Mutating a nanobody against a MoaD/ThiS family protein

The target is a MoaD/ThiS family protein from Pyrodictiaceae: MNVLVNSNYYLRKLREGRLANINRQSQQDNTTIEVEVIGSLSAKLRTTKLVFSVKGRITVEELLALLANKLTSIFHNARPKPGILIFINGRDYRVYSKDELLGDRLKVVIIQVFHGG

The starting binder is a 117-residue nanobody: QVQLQESGGGLVQAGGSLRLSCAASGSTYGISFYGWYRQAPGKQRELVAVISPLRTAVADSVKGRFTISRDNAKNTVYLQMDSLRPEDTAVYYCNAYDISEGTKSYWGQGTQVTVSS

The predicted pose of the binder on its target:
Amino acid sequence: MNVLVNSNYYLRKLREGRLANINRQSQQDNTTIEVEVIGSLSAKLRTTKLVFSVKGRITVEELLALLANKLTSIFHNARPKPGILIFINGRDYRVYSKDELLGDRLKVVIIQVFHGG
Amino acid sequence: QVQLQESGGGLVQAGGSLRLSCAASGSTYGISFYGWYRQAPGKQRELVAVISPLRTAVADSVKGRFTISRDNAKNTVYLQMDSLRPEDTAVYYCNAYDISEGTKSYWGQGTQVTVSS
């Protein structure tokens, strides 16, 4: 039993360790989202910051939906209006795959360059 | 640390052109985008143009007249300003935005552009 089980025991322990890690991560992993809005005209050259958290990891589509609910004036149908640029961890949001889970600390910069296209 | 140095400002007649340069030096790897801002006397600083690896954008007030570009080999960002108008008179500032190590914004010293009628 023990000699034959050493290989199976090892594989089972790896699975149990991985499942336990996944469960601990799911229960404790929040995604922290820090949003900075810049480039507003006239009196809005200063940055405006939002910080919030959500449970678990999220995709870019989920992030855009969350941002649309918090910043309704610069989104239409959960998509940024023309002239709005969004960077996530320094990269344009369009470089992320639709199903890609983002990291647990997201730095979002939103730039308004122009109104309507 | 990132250092930005603008050049290319000056006095020009309406309808003329100028090309502003922003030479970036230091630890530029973490820069997510560069921008040009301007500030006229008594007014707030306003965003004029933005460049990132994927895209550029210009403010509505300068669309069709101003173009932002970058020479990667020289680590220099340019603002080509054509069909200049007296209302384009301002101090122009280069800006670099780094979100790899906390959100940091770097500014040049500014270069004066004066457009006479």
């Amino acid at each position: 039993m023990n000699v034959l089980v050493n290989s199976n025991y090892y594989l089972r322990k790896l699975r149990e360790g991985r499942l336990a890690n996944i469960n601990r991560q799911s229960q404790q992993d929040n995604t922290t989202i820090e949003v900075e809005v810049i480039g507003s005209l006239s009196a809005k050259l200063r940055t405006t910051k939002l910080v919030f958290s959500v449970k678990g990891r999220i995709t870019v589509e989920e992030l855009l939906a969350l941002l649309a609910n918090k910043l309704t004036s610069i989104f239409h149908n959960a998509r940024p209006k023309p002239g709005i640029l969004i960077f996530i961890n320094g990269r344009d949001y369009r470089v992320y795959s639709k199903d890609e889970l983002l990291g647990d600390r997201l730095k979002v910069v939103i730039i308004q360059v122009f109104h309507g296209g | 640390q990132v250092q930005l140095q603008e050049s290319g400002g000056g006095l020009v007649q309406a309808g003329g052109s100028l090309r502003l340069s922003c030479a970036a030096s230091g630890s530029t790897y973490g820069i997510s985008f560069y921008g040009w801002y301007r500030q006229a006397p008594g007014k707030q600083r306003e965003l004029v143009a933005v460049i990132s690896p994927l895209r550029t954008a210009v403010a509505d007030s300068v669309k069709g007249r101003f173009t932002i570009s970058r020479d990667n080999a020289k680590n220099t960002v340019y603002l080509q300003m054509d069909s200049l108008r007296p209302e384009d008179t301002a101090v122009y500032y280069c800006n670099a935005y780094d979100i790899s190590e906390g959100t940091k914004s770097y500014w040049g010293q500014g270069t004066q552009v004066t457009v006479s009628s």

The site on the target has a hydrophobic part, made of L85, F87, V109 and I111 on strands and L41, V113 and F114 on loops. It also takes in the more polar loop from N89 to D92, the helical residues R94 and V95, and the charged strand residues E36 and K107. All structures and binding outcomes here are computer predictions, not measurements. Numbering runs sequentially along each chain and follows no antibody scheme. Each mutant is made from the best design so far, called the working design.

The first mutant carries V50S and L54F in the binder's CDR2 loop. The starting design has no reliable placement on the target, so neither old residue has assignable contacts. Compared with it, the mutant ranks lower for predicted binding and is dropped. It cannot be placed reliably either, leaving no structural explanation.

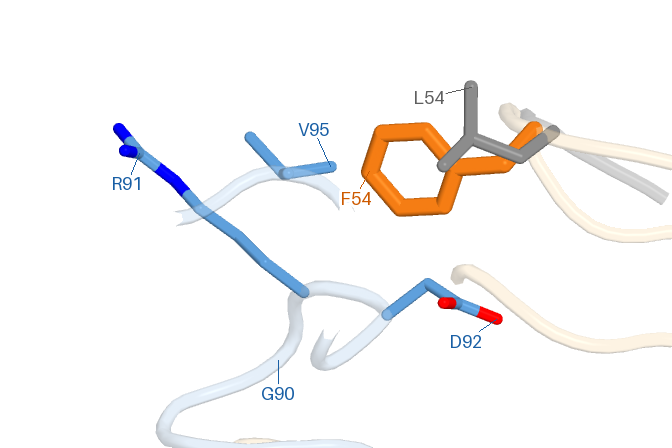
L54F is shown near target G90, R91, D92 and V95, with the old side chain gray, the new one orange and target residues blue. Here and below, any dashes link polar atoms that lie close in one sampled model; the text follows the consensus of the predictions, so the two can differ.

Next come S52T, P53E, L54I and V58Y, all in CDR2 and again without known prior contacts. In the modelled complex, this mutant binds more favorably than the start, and it becomes the working design. There is now a definite interface: T52 rests on target F87, E53 forms a salt bridge with target R91, I54 lies against target D92, R94 and V95, and Y58 grazes target F114. Nonpolar packing plus a complementary charge plausibly settles the loop, though no single mutation can take the credit.

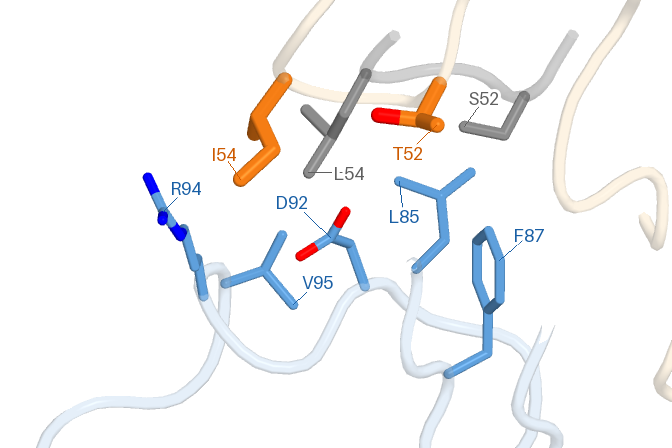
L54I and S52T are shown with target L85, F87, D92, R94 and V95.

A57T changes a CDR2 alanine that sits against target F114. The binder is predicted to end up binding about as well as before, so A57 stays. Threonine meets the same ring, and its extra bulk and hydroxyl apparently add little.

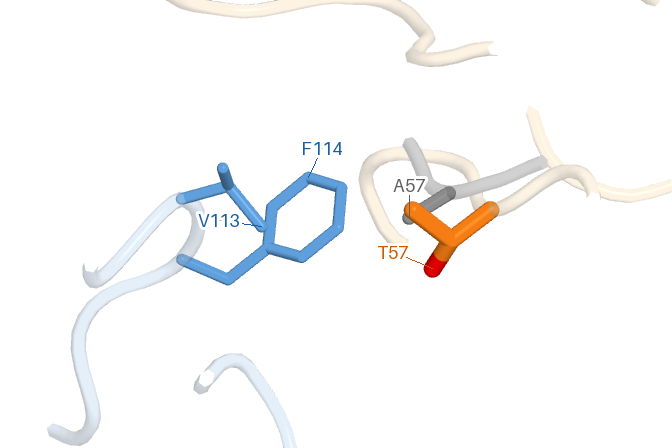
A57T is shown beside target V113 and F114.

T52A and A57E alter the residues resting on target F87 and F114, respectively. Predicted binding is reduced, and neither is kept. The mutant has no dependable pose. Alanine may give up useful packing, or glutamate may put a charge on a greasy surface, but the two effects cannot be separated here.

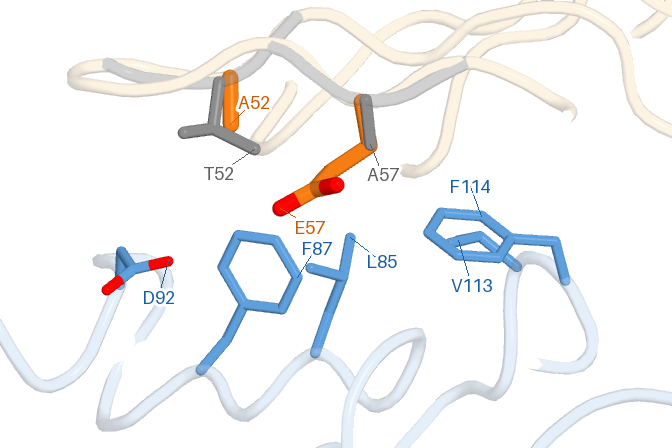
T52A and A57E are shown with target L85, F87, D92, V113 and F114.

A57V returns to the alanine on target F114. Set against the working design, it ranks about equally for predicted binding and is not adopted. Valine still touches that ring, while binder I99 loses contact with target G90. A somewhat larger side chain at 57 seems to bring no net benefit, whether polar or not.

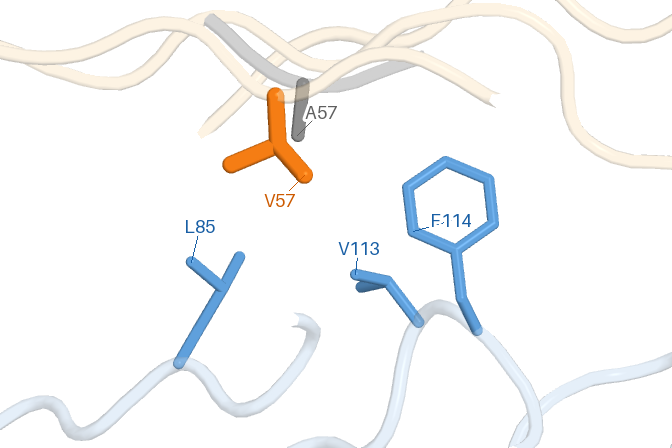
A57V is shown with target L85, V113 and F114.

S32N and Y58R come together. In CDR1, S32 lies against target F87 and hydrogen-bonds to the backbone of target G90, while Y58 only brushes target F114. The modelled mutant binds less favorably and is discarded. Its placement is uncertain. The longer asparagine may not fit where serine makes its hydrogen bond, although the arginine could also contribute.

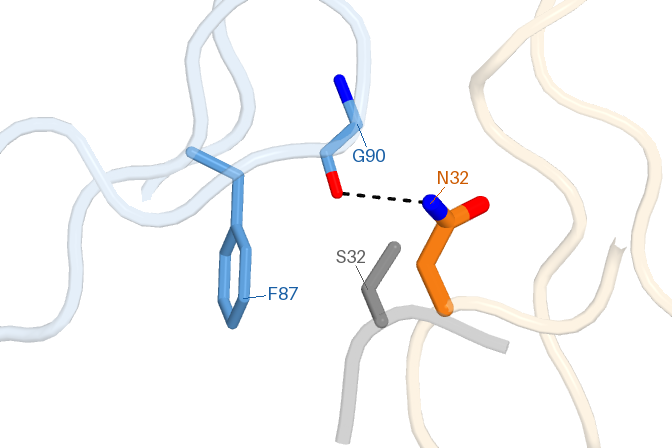
S32N is shown beside target F87 and G90.

T52F and R55Y put two aromatic rings into CDR2. T52 rests on target F87, and R55 touches target L85 and pairs with target D92, close to the like charge of target R94. The binder is predicted to end up binding far worse, so the working design stands. No trustworthy pose remains. Crowding by the rings is a reasonable guess, perhaps compounded by removal of the salt bridge.

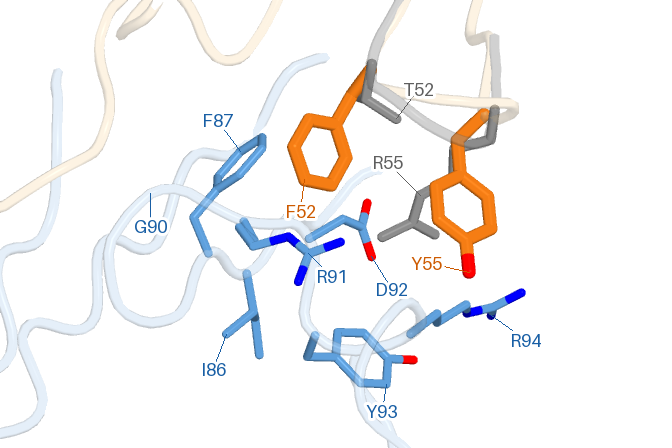
R55Y and T52F are laid onto the earlier design's pose, near target residues including F87, R91, D92 and R94.

I99L changes a CDR3 residue that contacts target F87, G90 and V109. Predicted binding improves, and the mutation is carried forward. Leucine keeps the contacts with target F87 and V109 but not G90, and binder T52 gains a hydrogen bond to target D92. Since the two side chains are isomers, the benefit probably comes from shape, which may let the binder seat a little differently.

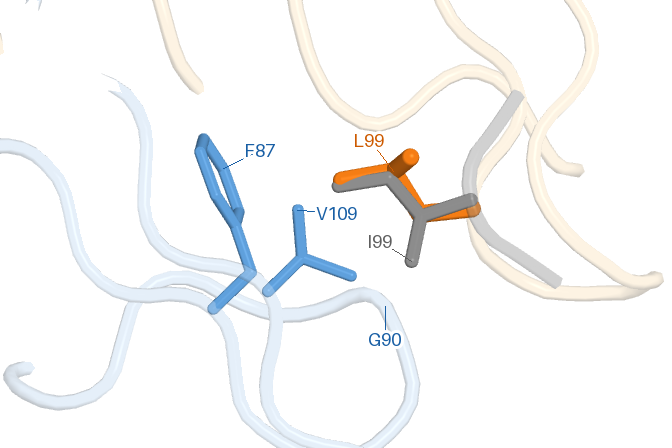
I99L is shown with target F87, G90 and V109.

The next pair is T28V and R55T. T28, in CDR1, has no lasting target contact, while R55 pairs with target D92 and presses against the positively charged target R94. This mutant ranks higher for predicted binding and becomes the working design. V28 makes no steady contact either, and T55 still lies against target R94. Relief of charge repulsion may outweigh the lost salt bridge, though an indirect effect of T28V cannot be excluded.

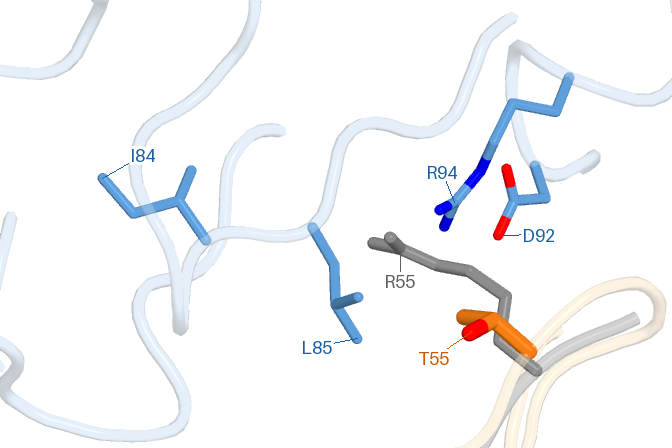
R55T is shown with target I84, L85, D92 and R94.

G30S in CDR1 and T56S in CDR2 change residues with no persistent target contact. In the computed complex the mutant binds more favorably, and both mutations are kept. Neither serine gains a steady contact, so the interface does not explain the improvement.

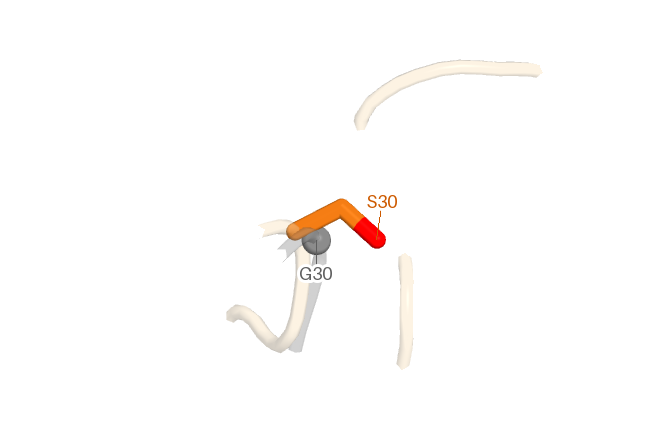
G30S is shown with no target residue close enough to draw.

Y97V shrinks a CDR3 residue that also lacks a steady partner on the target. The binder is expected to end up binding better, and the mutation joins the working design. V97 has no steady partner either, but binder V50 now reaches target L85. Removing the large ring may let other parts of the binder settle closer.

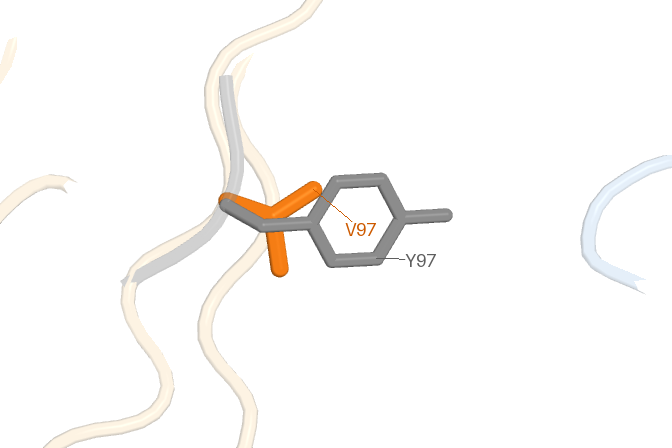
Y97V is shown with no target residue within drawing range.

S32H, I54L, S100Y and G102L span all three CDRs. S32 engages target F87 and G90, and I54 lies on target D92, R94 and V95. In CDR3, S100 skims target N89, G90 and K107, and G102 skims that same lysine. Predicted binding falls sharply, and all four are dropped. The mutant cannot be placed with confidence. Three small residues have become bulky at once, so crowding is plausible, but the cause is not isolated.

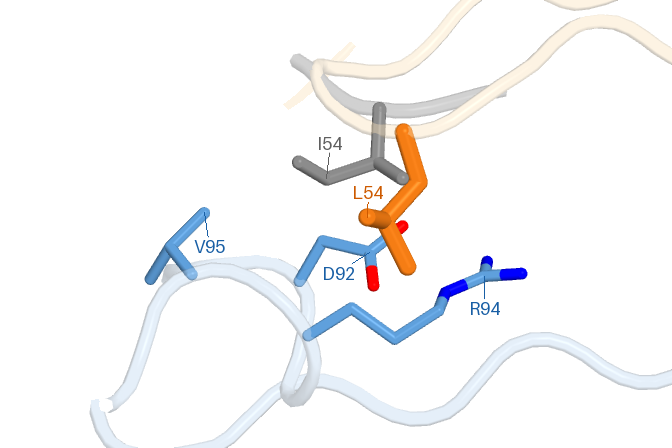
I54L is laid onto the earlier design's pose beside target D92, R94 and V95.

T52H replaces a threonine that now nestles against target L85, F87 and D92 and hydrogen-bonds to the aspartate. It ranks far below the working design for predicted binding and is rejected. This single change is enough to lose a reliable pose. The space probably cannot hold a ring, which also fits the mutant containing T52F.

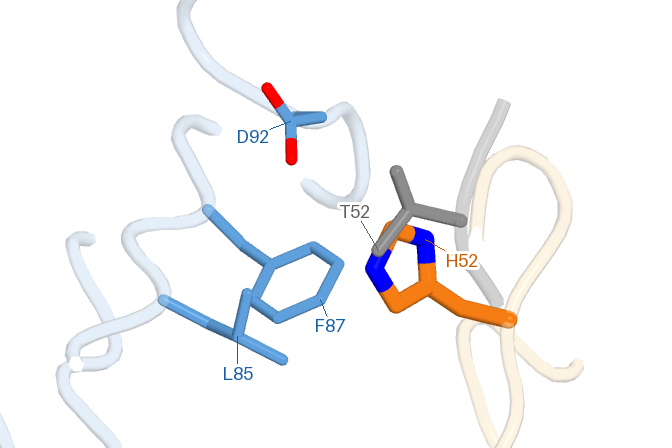
T52H is shown with target L85, F87 and D92.

Y58R, now on its own, changes the tyrosine that brushes target F114. The modelled mutant binds about as favorably as the working design, and Y58 stays. Arginine makes the same glancing contact. This points toward S32N as the trouble in the earlier pair, although the rest of the binder has changed since then.

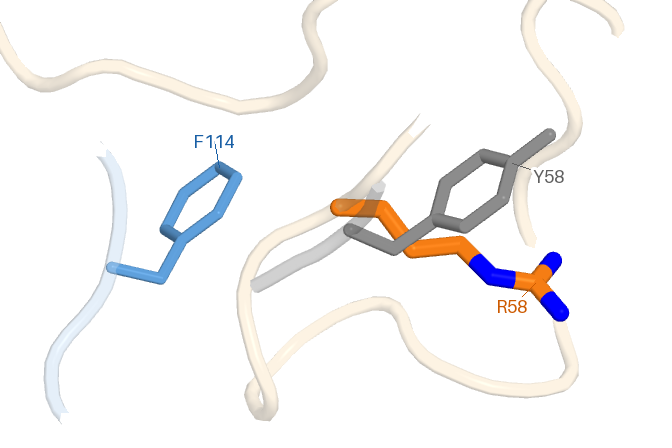
Y58R is shown beside target F114.

L99V shortens the residue lying on target F87 and V109. The binder is predicted to bind about as well as before, and L99 is retained. Valine reaches both partners. It branches like isoleucine yet matches leucine, so branching alone does not explain the earlier gain from I99L.

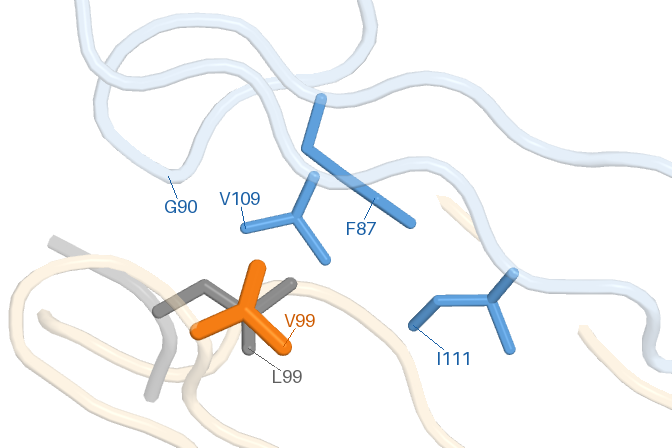
L99V is shown with target F87, G90, V109 and I111.

Another mutant combines F33M, E53Q, S100L and T103W. F33, in CDR1, covers target L41, F87 and I111, and E53 pairs with target R91 and touches target V95. In CDR3, S100 skims target N89, G90 and K107, and T103 skims target E36 and K107. Predicted binding is reduced, and the set is discarded. M33 no longer reaches target I111, and Q53 keeps target V95 but trades the salt bridge for a hydrogen bond to the backbone of target D92. L100 settles on target N89, and W103 spreads over target I38, L41, K44 and I111. The added contacts may fail to repay the lost aromatic ring and charge pair, so touching more of the target is no guarantee of a gain.

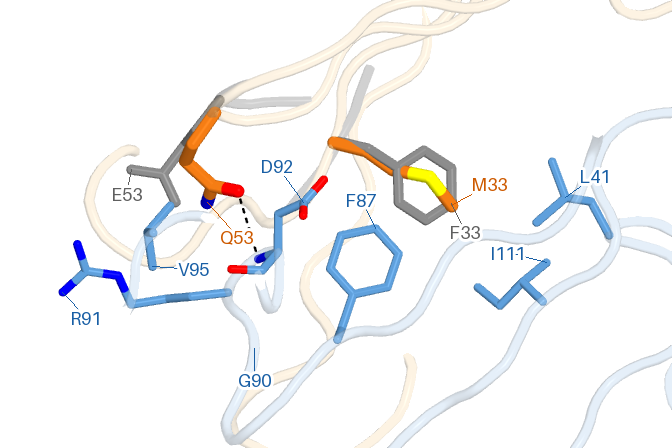
F33M and E53Q are shown with target residues including L41, F87, R91, D92 and I111.

T52S removes a methyl group from the threonine held against target L85, F87 and D92. The mutant ranks lower than the working design for predicted binding, so T52 stays. Serine keeps the hydrogen bond to target D92 and the contact with target F87, but loses its other packing. Elsewhere, binder L47 gains target L41, while V50 loses target L85 and T55 loses target R94. The methyl probably fills space that helps seat CDR2.

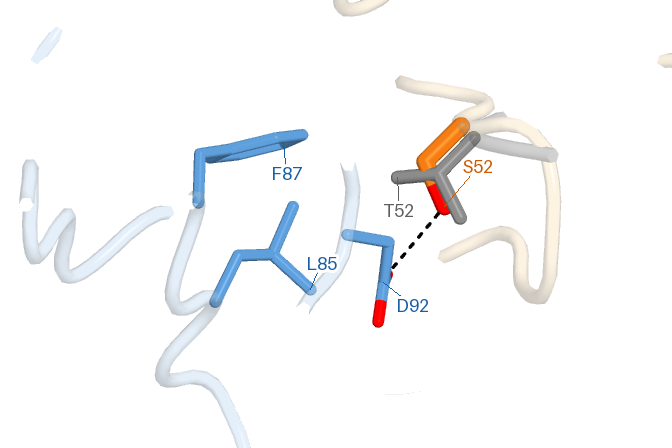
T52S is shown with target L85, F87 and D92.

I54L and Y58V restore two starting residues. I54 lies on target D92, R94 and V95, and Y58 grazes target F114. The modelled mutant binds less favorably and is not kept. V58 still grazes the ring, but L54 and T52 both stop packing against target D92, and E53 slips off target V95. These losses, together with the tolerance of Y58R, suggest that the shape at 54 matters more, though I54L is never tested alone.

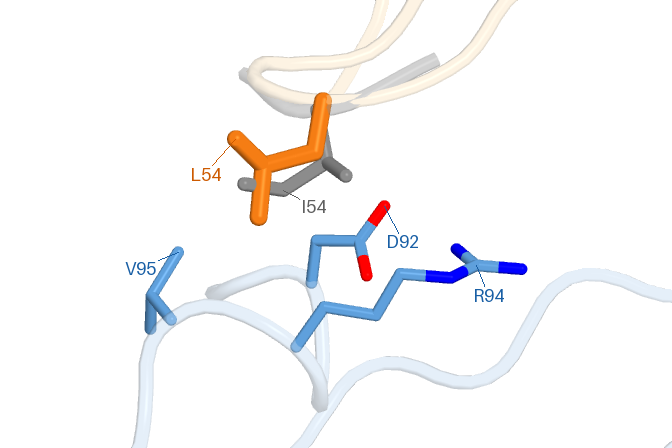
I54L is shown with target D92, R94 and V95.

The best design overall is the working design reached with Y97V. It carries T28V, G30S, S52T, P53E, L54I, R55T, T56S, V58Y, Y97V and I99L, has a confidently modelled interface, and is predicted to bind far better than the start.

Its sequence is: QVQLQESGGGLVQAGGSLRLSCAASGSVYSISFYGWYRQAPGKQRELVAVITEITSAYADSVKGRFTISRDNAKNTVYLQMDSLRPEDTAVYYCNAVDLSEGTKSYWGQGTQVTVSS

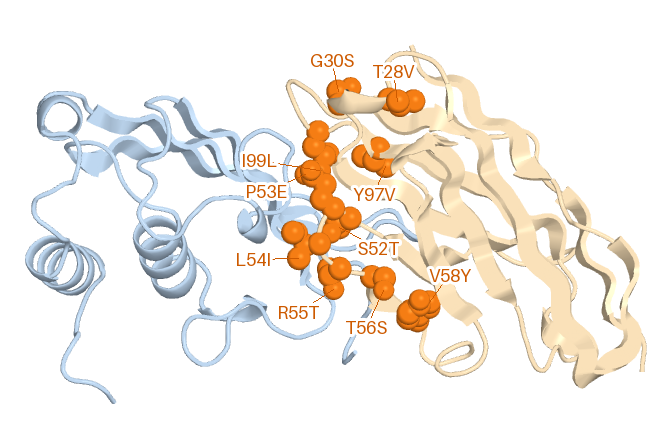
The whole final complex is shown with the target pale blue, the binder pale orange and the side chains that differ from the start as orange spheres.

The predictions favor a binder that surrounds target F87 with S32, F33, T52 and L99. The clearest preference is for threonine at 52, whose hydroxyl can bond to target D92 while its methyl adds packing. Leucine or valine serves at 99. With less certainty, because these positions change only in combinations, the predictions favor a small hydrogen-bonding residue at 32, an aromatic at 33, glutamate at 53 opposite target R91, isoleucine at 54 and a small neutral residue at 55 beside target R94. Binder L47, V50, A57 and A59 cover the hydrophobic surface of target L85, V113 and F114, and the backbone of E101 hydrogen-bonds to target K107. Positions 57 and 58 allow some variety, and valine is favored over tyrosine at 97 despite making no steady contact. The predictions argue against a ring or a smaller side chain at 52 and, more tentatively, against positive charge next to target R94 or enlarging several small interface residues at once.